The chemical problem at this site was to cover a mixed surface: β-strands carrying both small hydroxyl groups and greasy side chains, beside a helix bearing arginine and lysine. A binder had to bury the nonpolar parts without leaving polar groups short of partners. The target was a dodecin domain-containing protein from Gammaproteobacteria, and the binder was a 122-residue nanobody.

Target sequence: MNCIYDPRGERIAMTVSSVSTLTASSPESWQDALVRGVARARKTLRGIHRVEVIAERALVERGEIKNYEVELKIIFSLDD

Starting nanobody: QVQLQESGGGLVQPGGSLTLSCAASGYTFSEYSTGWFRQAPGKENEGVAAIDPSGGSITYADSVKGRFTISRDNAKDTVYLRMNSLKPEDTAIYYCASWKVNIERGSITYYWGQGTQVTVSS

The two are predicted to dock like this:
């Protein structure tokens, strides 16, 4: 293990972005699902600067939309 | 036991090429983003290139764009960095790393390699 390696990982100088995917949902709308998904991601990820919507899906039961789902690609910087 | 092992470093003349490899074991490599970081003497560790689990999203530091290419082979649990048109400024210890974000648990798991030296000198 190298001496620059911190178990907390805090020494990374930030010149690249990474991606993470997540699925979020809302009983209200796809737009609300997106907002909720980003809010959840911000609890873990700092440096979010772009979100791409990969898919919008709806769960339907007895002809009624029960839930709105989004599949998101979160683009974030590894710094911060 | 998680292990990332870099190889392929060495001494090369300016304008030359090297390909770094990083062999992963002890975890499900295909579920992790992976990338390369470097540290030159007296400088902070900096990101060089990153690639997502599927290989569909790739990013580079501005200083290496057009010269370096990251790729991964999930069947071999290996990530590569092809470095062309090397400059003395590229001299550094290069580290392989993998990370996985779990937003529901609020965590990021990171694994780091031991590093391989790349020296670009006349």
């Amino acid at each position: 293990m190298n001496c620059i390696y911190d178990p907390r990982g805090e020494r990374i100088a930030m010149t690249v972005s990474s991606v993470s995917t997540l699925t979020a949902s809302s009983p209200e709308s796809w737009q609300d699902a997106l907002v909720r998904g980003v809010a959840r991601a911000r609890k873990t990820l700092r440096g979010i600067h772009r979100v791409e919507v990969i898919a919008e899906r709806a769960l339907v039961e007895r002809g009624e939309i029960k839930n709105y789902e989004v599949e998101l690609k979160i683009i974030f910087s590894l710094d911060d | 036991q998680v292990q990332l092992q870099e190889s392929g470093g060495g001494l090369v003349q300016p304008g030359g090429s090297l390909t770094l490899s990083c062999a992963a074991s002890g975890y499900t490599f295909s579920e992790y983003s992976t990338g390369w970081f470097r540290q030159a003497p007296g400088k902070e560790n900096e990101g060089v290139a990153a690639i997502d689990p599927s290989g569909g999203s790739i990013t580079y530091a501005d200083s290496v764009k057009g010269r370096f290419t990251i790729s991964r082979d999930n069947a071999k649990d290996t990530v590569y960095l092809r470095m062309n048109s090397l400059k003395p400024e590229d001299t550094a210890i290069y580290y392989c790393a993998s990370w996985k974000v779990n937003i529901e648990r609020g965590s990021i798991t990171y694994y780091w390699g031991q590093g391989t030296q790349v020296t670009v000198s006349s």

All structures and binding effects described here were predicted by computation, and none was measured. Numbering runs sequentially along each chain and follows no antibody scheme. A script chose the swaps, and each round was built on and compared with the incumbent, the best design up to that point.

## Round 1: position 104

The CDR3 swap p.Glu104Asp left the nanobody about as likely to bind, by the model. Glutamate had formed a salt bridge with target Arg40, and aspartate, one methylene shorter, formed it too. Either acid could apparently reach, and the starting design remained the incumbent.

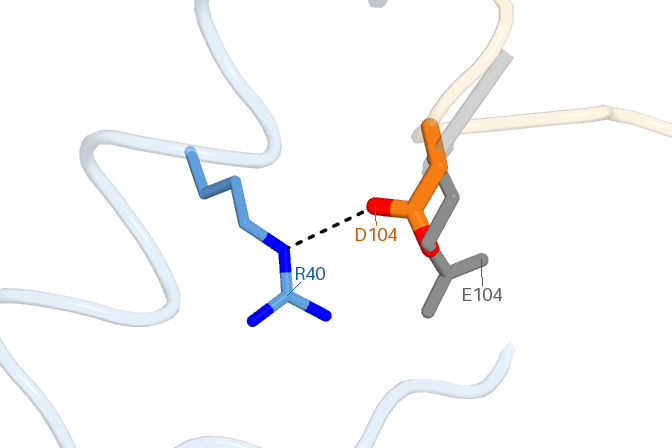
The p.Glu104Asp swap beside target Arg40, with the old side chain in gray, the new one in orange and target residues in blue. Each close-up shows one of several predicted models, with close polar atoms joined by dashes; a bond that most other predictions lack is treated as absent in the text.

## Round 2: positions 33, 103 and 106

Together, p.Ser33Gly, p.Ile103Val and p.Gly106Leu made predicted binding less likely and were dropped. No reliable pose emerged. In the incumbent, CDR3 Ile103 had packed against Leu22, Arg40 and Ala41 on the target, whereas CDR1 Ser33 and CDR3 Gly106 had only grazed the surface. Valine may have underfilled that patch, but changing either small residue could also have disturbed a loop.

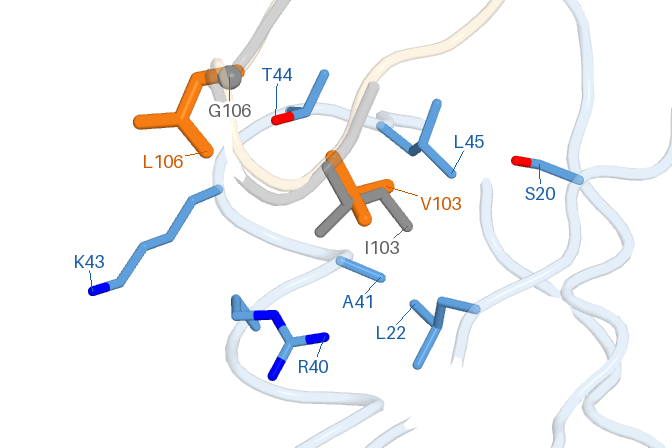
The p.Ile103Val and p.Gly106Leu swaps with target Leu22, Arg40, Ala41, Lys43 and Thr44.

## Round 3: position 103

With p.Ile103Leu, the modelled chance of binding hardly moved. Leucine kept target Leu22 and Ala41 and traded packing on Arg40 for Thr44 and Leu45, while binder Glu104 lost its salt bridge. The new packing may have offset that loss. Isoleucine stayed.

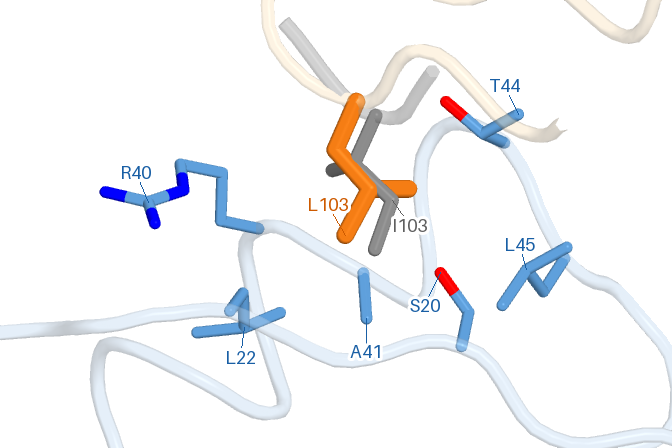
The p.Ile103Leu swap among target Leu22, Arg40, Ala41, Thr44 and Leu45.

## Round 4: positions 33, 102 and 106

The model rated a design with p.Ser33Asn, p.Asn102Leu and p.Gly106Thr less likely to bind, and it was discarded. Ser33 had brushed target Ser18 and Val19, and the other two had brushed target Thr44. With such faint starting contacts and no trustworthy new pose, the interface offered no explanation.

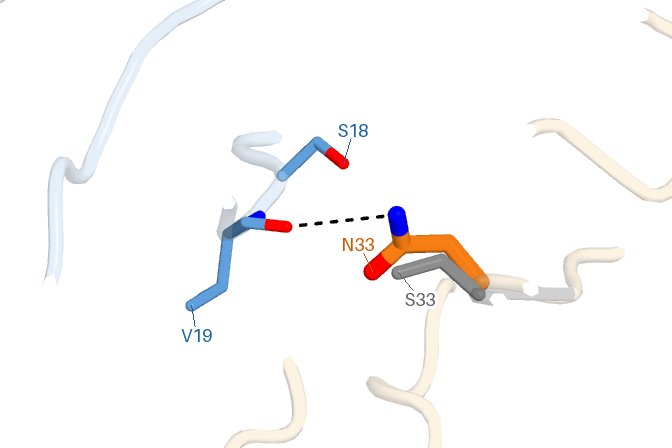
The p.Ser33Asn swap near target Ser18 and Val19.

## Round 5: positions 103 and 111

Binding became less likely, by the model, after p.Ile103Thr and p.Tyr111Ile, so neither was kept. The complex could not be placed with confidence. Threonine would have brought a hydroxyl to the largely nonpolar patch around target Leu22 and Ala41, a plausible cost. CDR3 Tyr111 had made no lasting target contact, but it might have supported the loop.

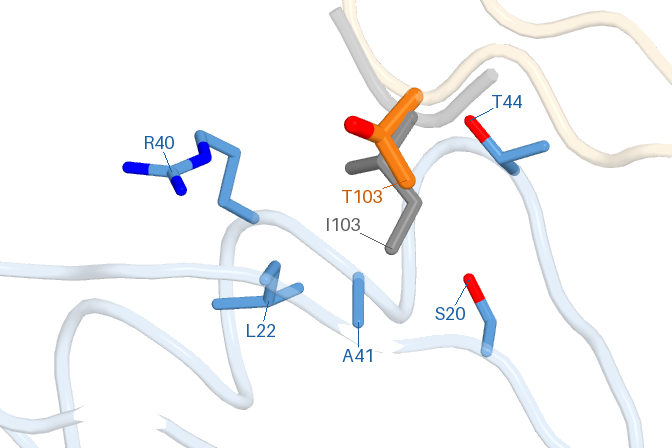
The p.Ile103Thr swap with target Ser20, Leu22, Arg40, Ala41 and Thr44.

## Round 6: position 57

In CDR2, p.Ser57Leu made no real difference to how likely binding looked in the model. Serine had hardly reached target Val19, while leucine packed against both Val19 and Ile75. Binder Asp52 also gained a salt bridge with target Lys73, and binder Ile103 gained a backbone hydrogen bond to target Thr44 and took over packing on Leu45 from binder Val101. The added contacts brought no net benefit, and the incumbent stood.

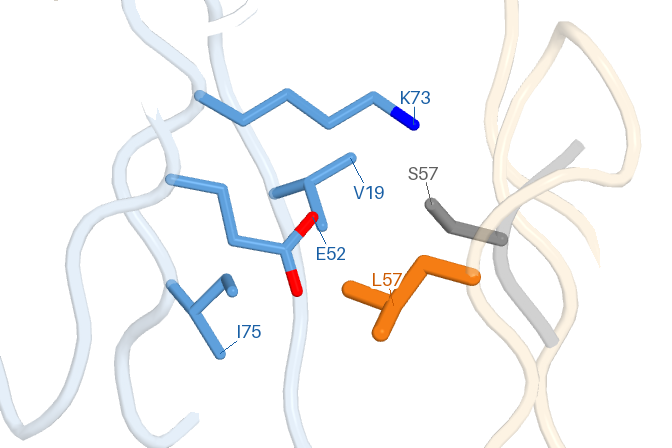
The p.Ser57Leu swap with target Val19, Glu52, Lys73 and Ile75.

## Round 7: position 99

On its own, p.Trp99Thr left the nanobody less likely to bind, by the model. This CDR3 tryptophan had hydrogen-bonded to target Ser18 and packed on Ser18 and Leu78, and without it no dependable pose was found. An indole offers both a broad nonpolar face and a hydrogen-bond donor, and threonine was probably too small to span the same surface. Trp99 was retained.

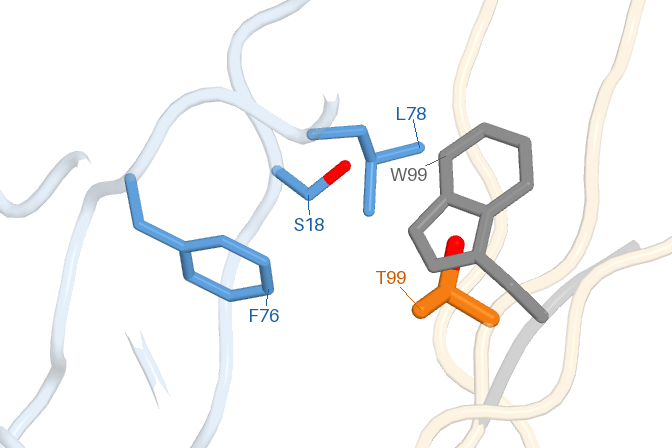
The p.Trp99Thr swap with target Ser18, Phe76 and Leu78.

## Round 8: positions 33, 104 and 107

The trio p.Ser33Glu, p.Glu104Arg and p.Ser107Met lowered the predicted likelihood of binding and was set aside. Again the pose was uncertain. Arginine replaced the acid that had paired with target Arg40, so repulsion was a reasonable suspect. Burying a charge at position 33 could also have hurt, as could enlarging CDR3 Ser107, which had only skimmed target Thr44.

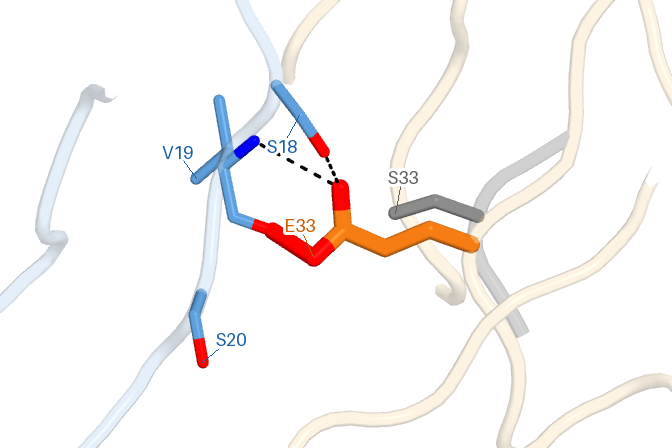
The p.Ser33Glu swap near target Ser18, Val19 and Ser20.

## Round 9: positions 59 and 107

Pairing p.Thr59Ser with p.Ser107Leu gave a design more likely to bind, by the model, and it became the incumbent. In CDR2, serine packed on target Ser17 and hydrogen-bonded to its backbone just as threonine had, so the methyl group seemed dispensable. Leu107 still only skimmed target Thr44. These unchanged contacts did not account for the gain.

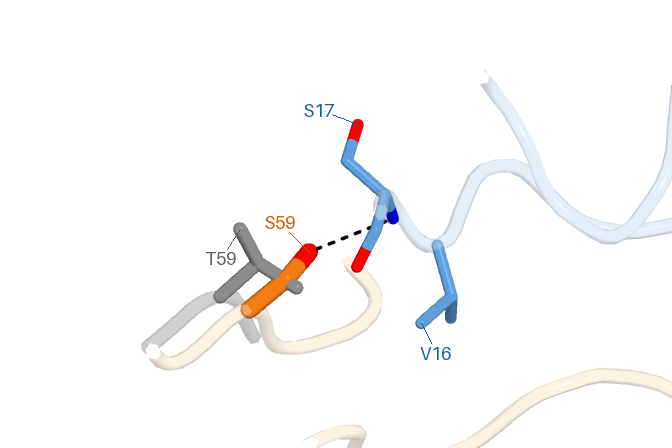
The p.Thr59Ser swap beside target Val16 and Ser17.

## Round 10: position 57

The single swap p.Ser57Phe made binding more likely in the model and was carried forward. In the incumbent, serine had rested on target Val19 alone, whereas phenylalanine covered Ser17, Ser18, Val19 and Ile75. A flat ring probably suited this stretch of sheet, covering more of it than leucine had, although leucine was tried on an earlier background.

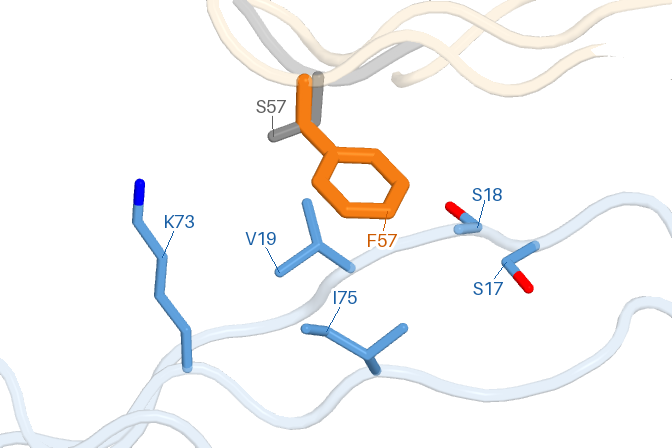
The p.Ser57Phe swap with target Ser17, Ser18, Val19, Lys73 and Ile75.

## Round 11: positions 102, 106 and 107

A design carrying p.Asn102Gln, p.Gly106Arg and p.Leu107Arg was predicted to be more likely to bind and took over as incumbent. Positions 102 and 107 stayed in glancing contact with target Thr44, while Arg106 now packed on target Lys43. Both of those side chains are positive, but their aliphatic stems can touch while the charged tips face water. That may have helped, though none of these swaps was tested alone.

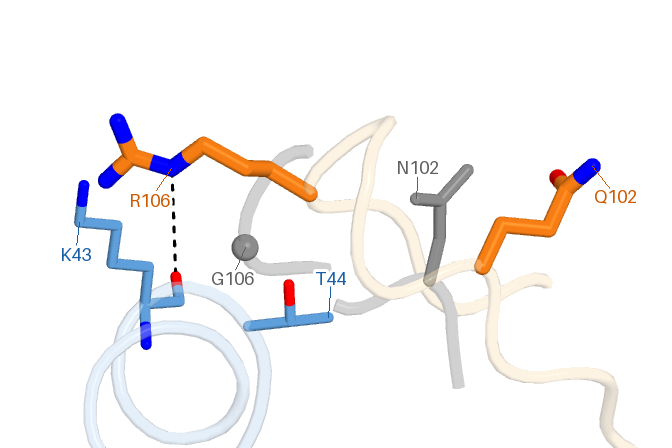
The p.Gly106Arg and p.Asn102Gln swaps near target Lys43 and Thr44.

## Round 12: position 33

Tried by itself, p.Ser33Asn was less likely to bind, by the model, and serine stayed. Asparagine brushed target Ser18 and Val19 just as serine had, so the contacts left the loss unexplained. The swap might also have contributed to the result of round 4.

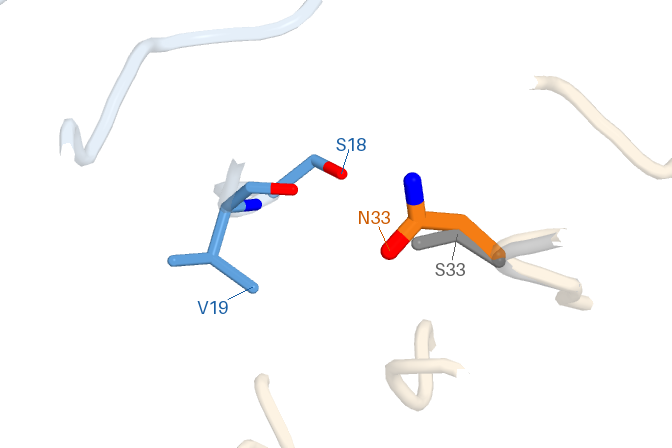
The p.Ser33Asn swap near target Ser18 and Val19, with the old binder laid onto the new pose.

## Round 13: positions 33, 56 and 104

Combining p.Ser33Asn, p.Gly56Glu and p.Glu104Asp reduced the modelled likelihood of binding, and the incumbent held. The pose shifted, with Asn33 packing on target Ser18 and Val19 and hydrogen-bonding to the Val19 backbone. CDR2 Glu56 formed a salt bridge with target Lys73 where glycine had made no steady contact, and Asp104 kept the bridge to target Arg40. Binder framework residues Phe37, Gln39 and Asn45 picked up target Ile12, Arg8 and Ala13, respectively. Despite all these contacts the design lost ground, and round 12 made Asn33 the leading suspect.

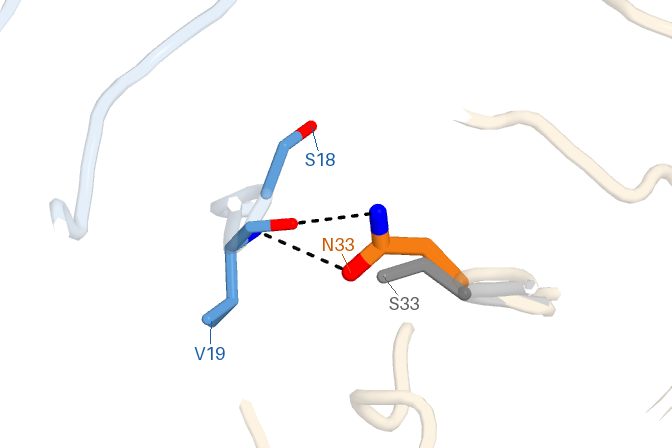
The p.Ser33Asn swap with target Ser18 and Val19, the old binder being laid onto the new pose.

## Round 14: position 56

Alone, p.Gly56Glu left predicted binding about as likely as before and was not adopted. Glutamate only just reached target Lys73, without the salt bridge of the previous round. A loose approach between opposite charges in water often contributes little.

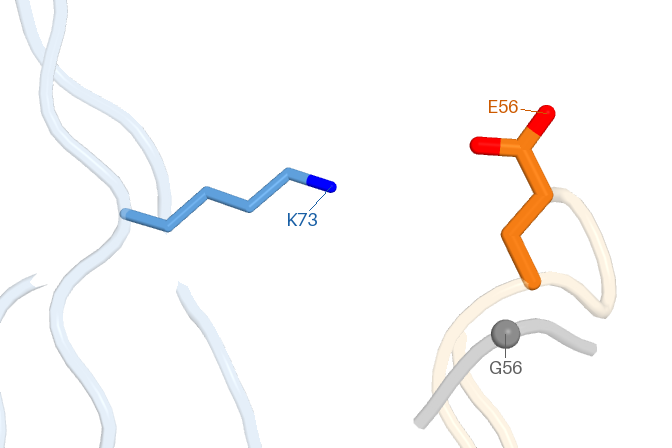
The p.Gly56Glu swap near target Lys73.

## Round 15: positions 57 and 110

The model found binding essentially no more or less likely with p.Phe57Tyr and p.Tyr110Phe, so the incumbent remained. Tyr57 covered the same target residues as phenylalanine, suggesting room for a hydroxyl. CDR3 Phe110 packed on target Ile4, where tyrosine had held no steady contact. Binder framework residues Phe37, Gln39 and Glu44 gained contacts with target Ile12, Arg8 and Ala13, again without a net benefit.

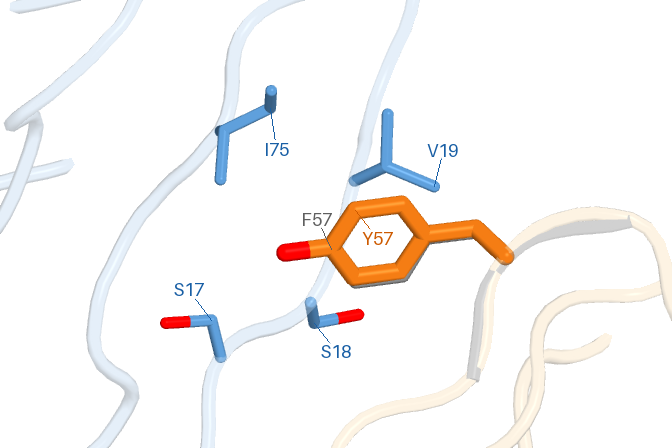
The p.Phe57Tyr swap with target Ser17, Ser18, Val19 and Ile75, with the old binder laid onto the new pose.

## Round 16: positions 56, 104 and 110

With p.Gly56Glu, p.Glu104Asp and p.Tyr110Val, the nanobody became more likely to bind, by the model, and all three were kept. Glu56 made no steady contact, Asp104 preserved the bridge to target Arg40, and Val110 packed on target Ile4. Binder Ile103 also gained packing on target Leu45. The two acidic swaps had each been neutral alone, which hinted at valine or at the combination. Merely touching Ile4 seemed insufficient, since Phe110 had done that too.

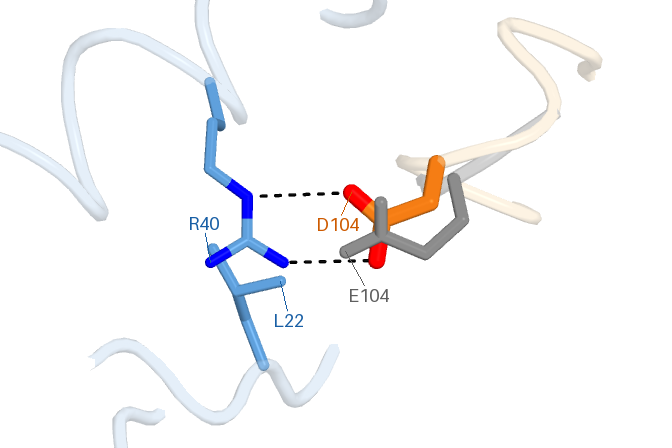
The p.Glu104Asp swap with target Leu22 and Arg40, with the old binder laid onto the new pose.

## Round 17: positions 59, 106 and 108

After p.Ser59Gly, p.Arg106Lys and p.Ile108Tyr, the design was far less likely to bind, by the model, and was rejected. Gly59 lost the packing and hydrogen bond to target Ser17 and merely grazed Val16. Lys106 only brushed target Lys43 and Thr44, whereas arginine had packed on Lys43 despite their like charges. In CDR3, Ile108 had rested on target Thr44, but tyrosine lay against Asn2, Ile4, Leu45 and Phe76. Binder Phe37 and Glu44 also gained packing on target Met14 and Ala13. The lost contacts may have outweighed the new ones, or the bulky ring may have strained the loop; the swaps could not be separated.

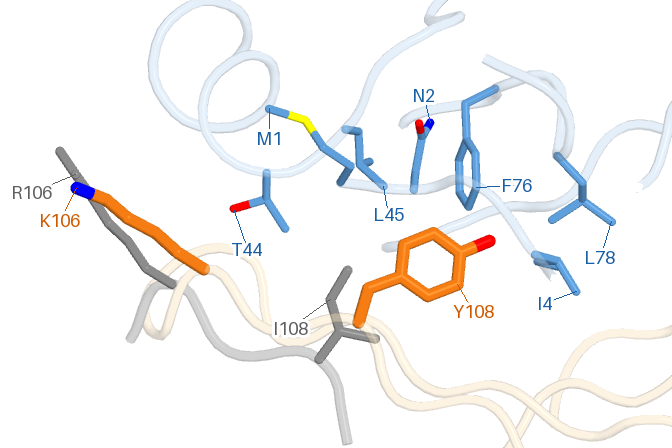
The p.Ile108Tyr and p.Arg106Lys swaps with target Asn2, Ile4, Thr44, Leu45 and Phe76.

The best design overall came from round 16. By the model, it was far more likely to bind than the starting nanobody, and its interface was predicted with confidence. Relative to the start, it carried p.Gly56Glu, p.Ser57Phe, p.Thr59Ser, p.Asn102Gln, p.Glu104Asp, p.Gly106Arg, p.Ser107Arg and p.Tyr110Val.

Final nanobody: QVQLQESGGGLVQPGGSLTLSCAASGYTFSEYSTGWFRQAPGKENEGVAAIDPSGEFISYADSVKGRFTISRDNAKDTVYLRMNSLKPEDTAIYYCASWKVQIDRRRITVYWGQGTQVTVSS

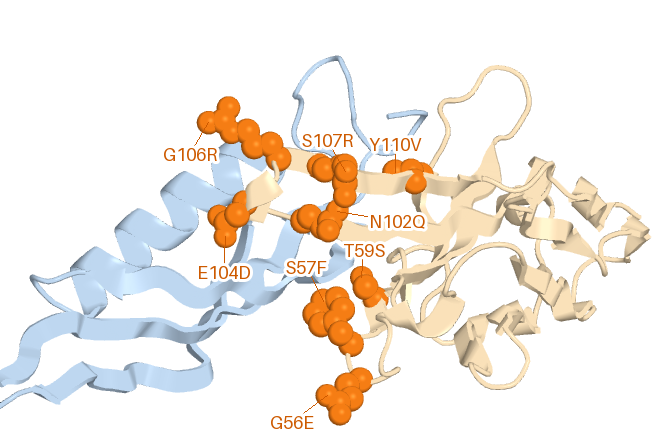
The whole final complex, with the target in pale blue, the binder in pale orange and side chains that differ from the start as orange spheres.

Against the target's strands, the predictions favored an aromatic ring at binder position 57, over Ser17 to Val19 and Ile75, and tryptophan at 99, against Ser18 and Leu78. These had the clearest support from single swaps. A small hydroxyl side chain at 59 suited the backbone of target Ser17, and binder Val101, never varied, covered target Ser20, Leu45 and Phe76.

Around the helix, the predictions favored isoleucine or leucine at binder position 103, near target Leu22 and Ala41, and either acid at 104, facing target Arg40. The best design also placed Arg106 on target Lys43, Ile108 on target Thr44 and Val110 on target Ile4, though their individual contributions remained unresolved.

The predictions argued against replacing binder Trp99 with a small residue or changing Ser33, since every design that altered that serine fared worse. On evidence from combined swaps only, they also discouraged a smaller or polar residue at 103, a positive charge at 104, glycine at 59 and a bulky ring at 108. Extra contacts alone, including those between the framework and the target's N-terminal region, were no dependable sign of a better design.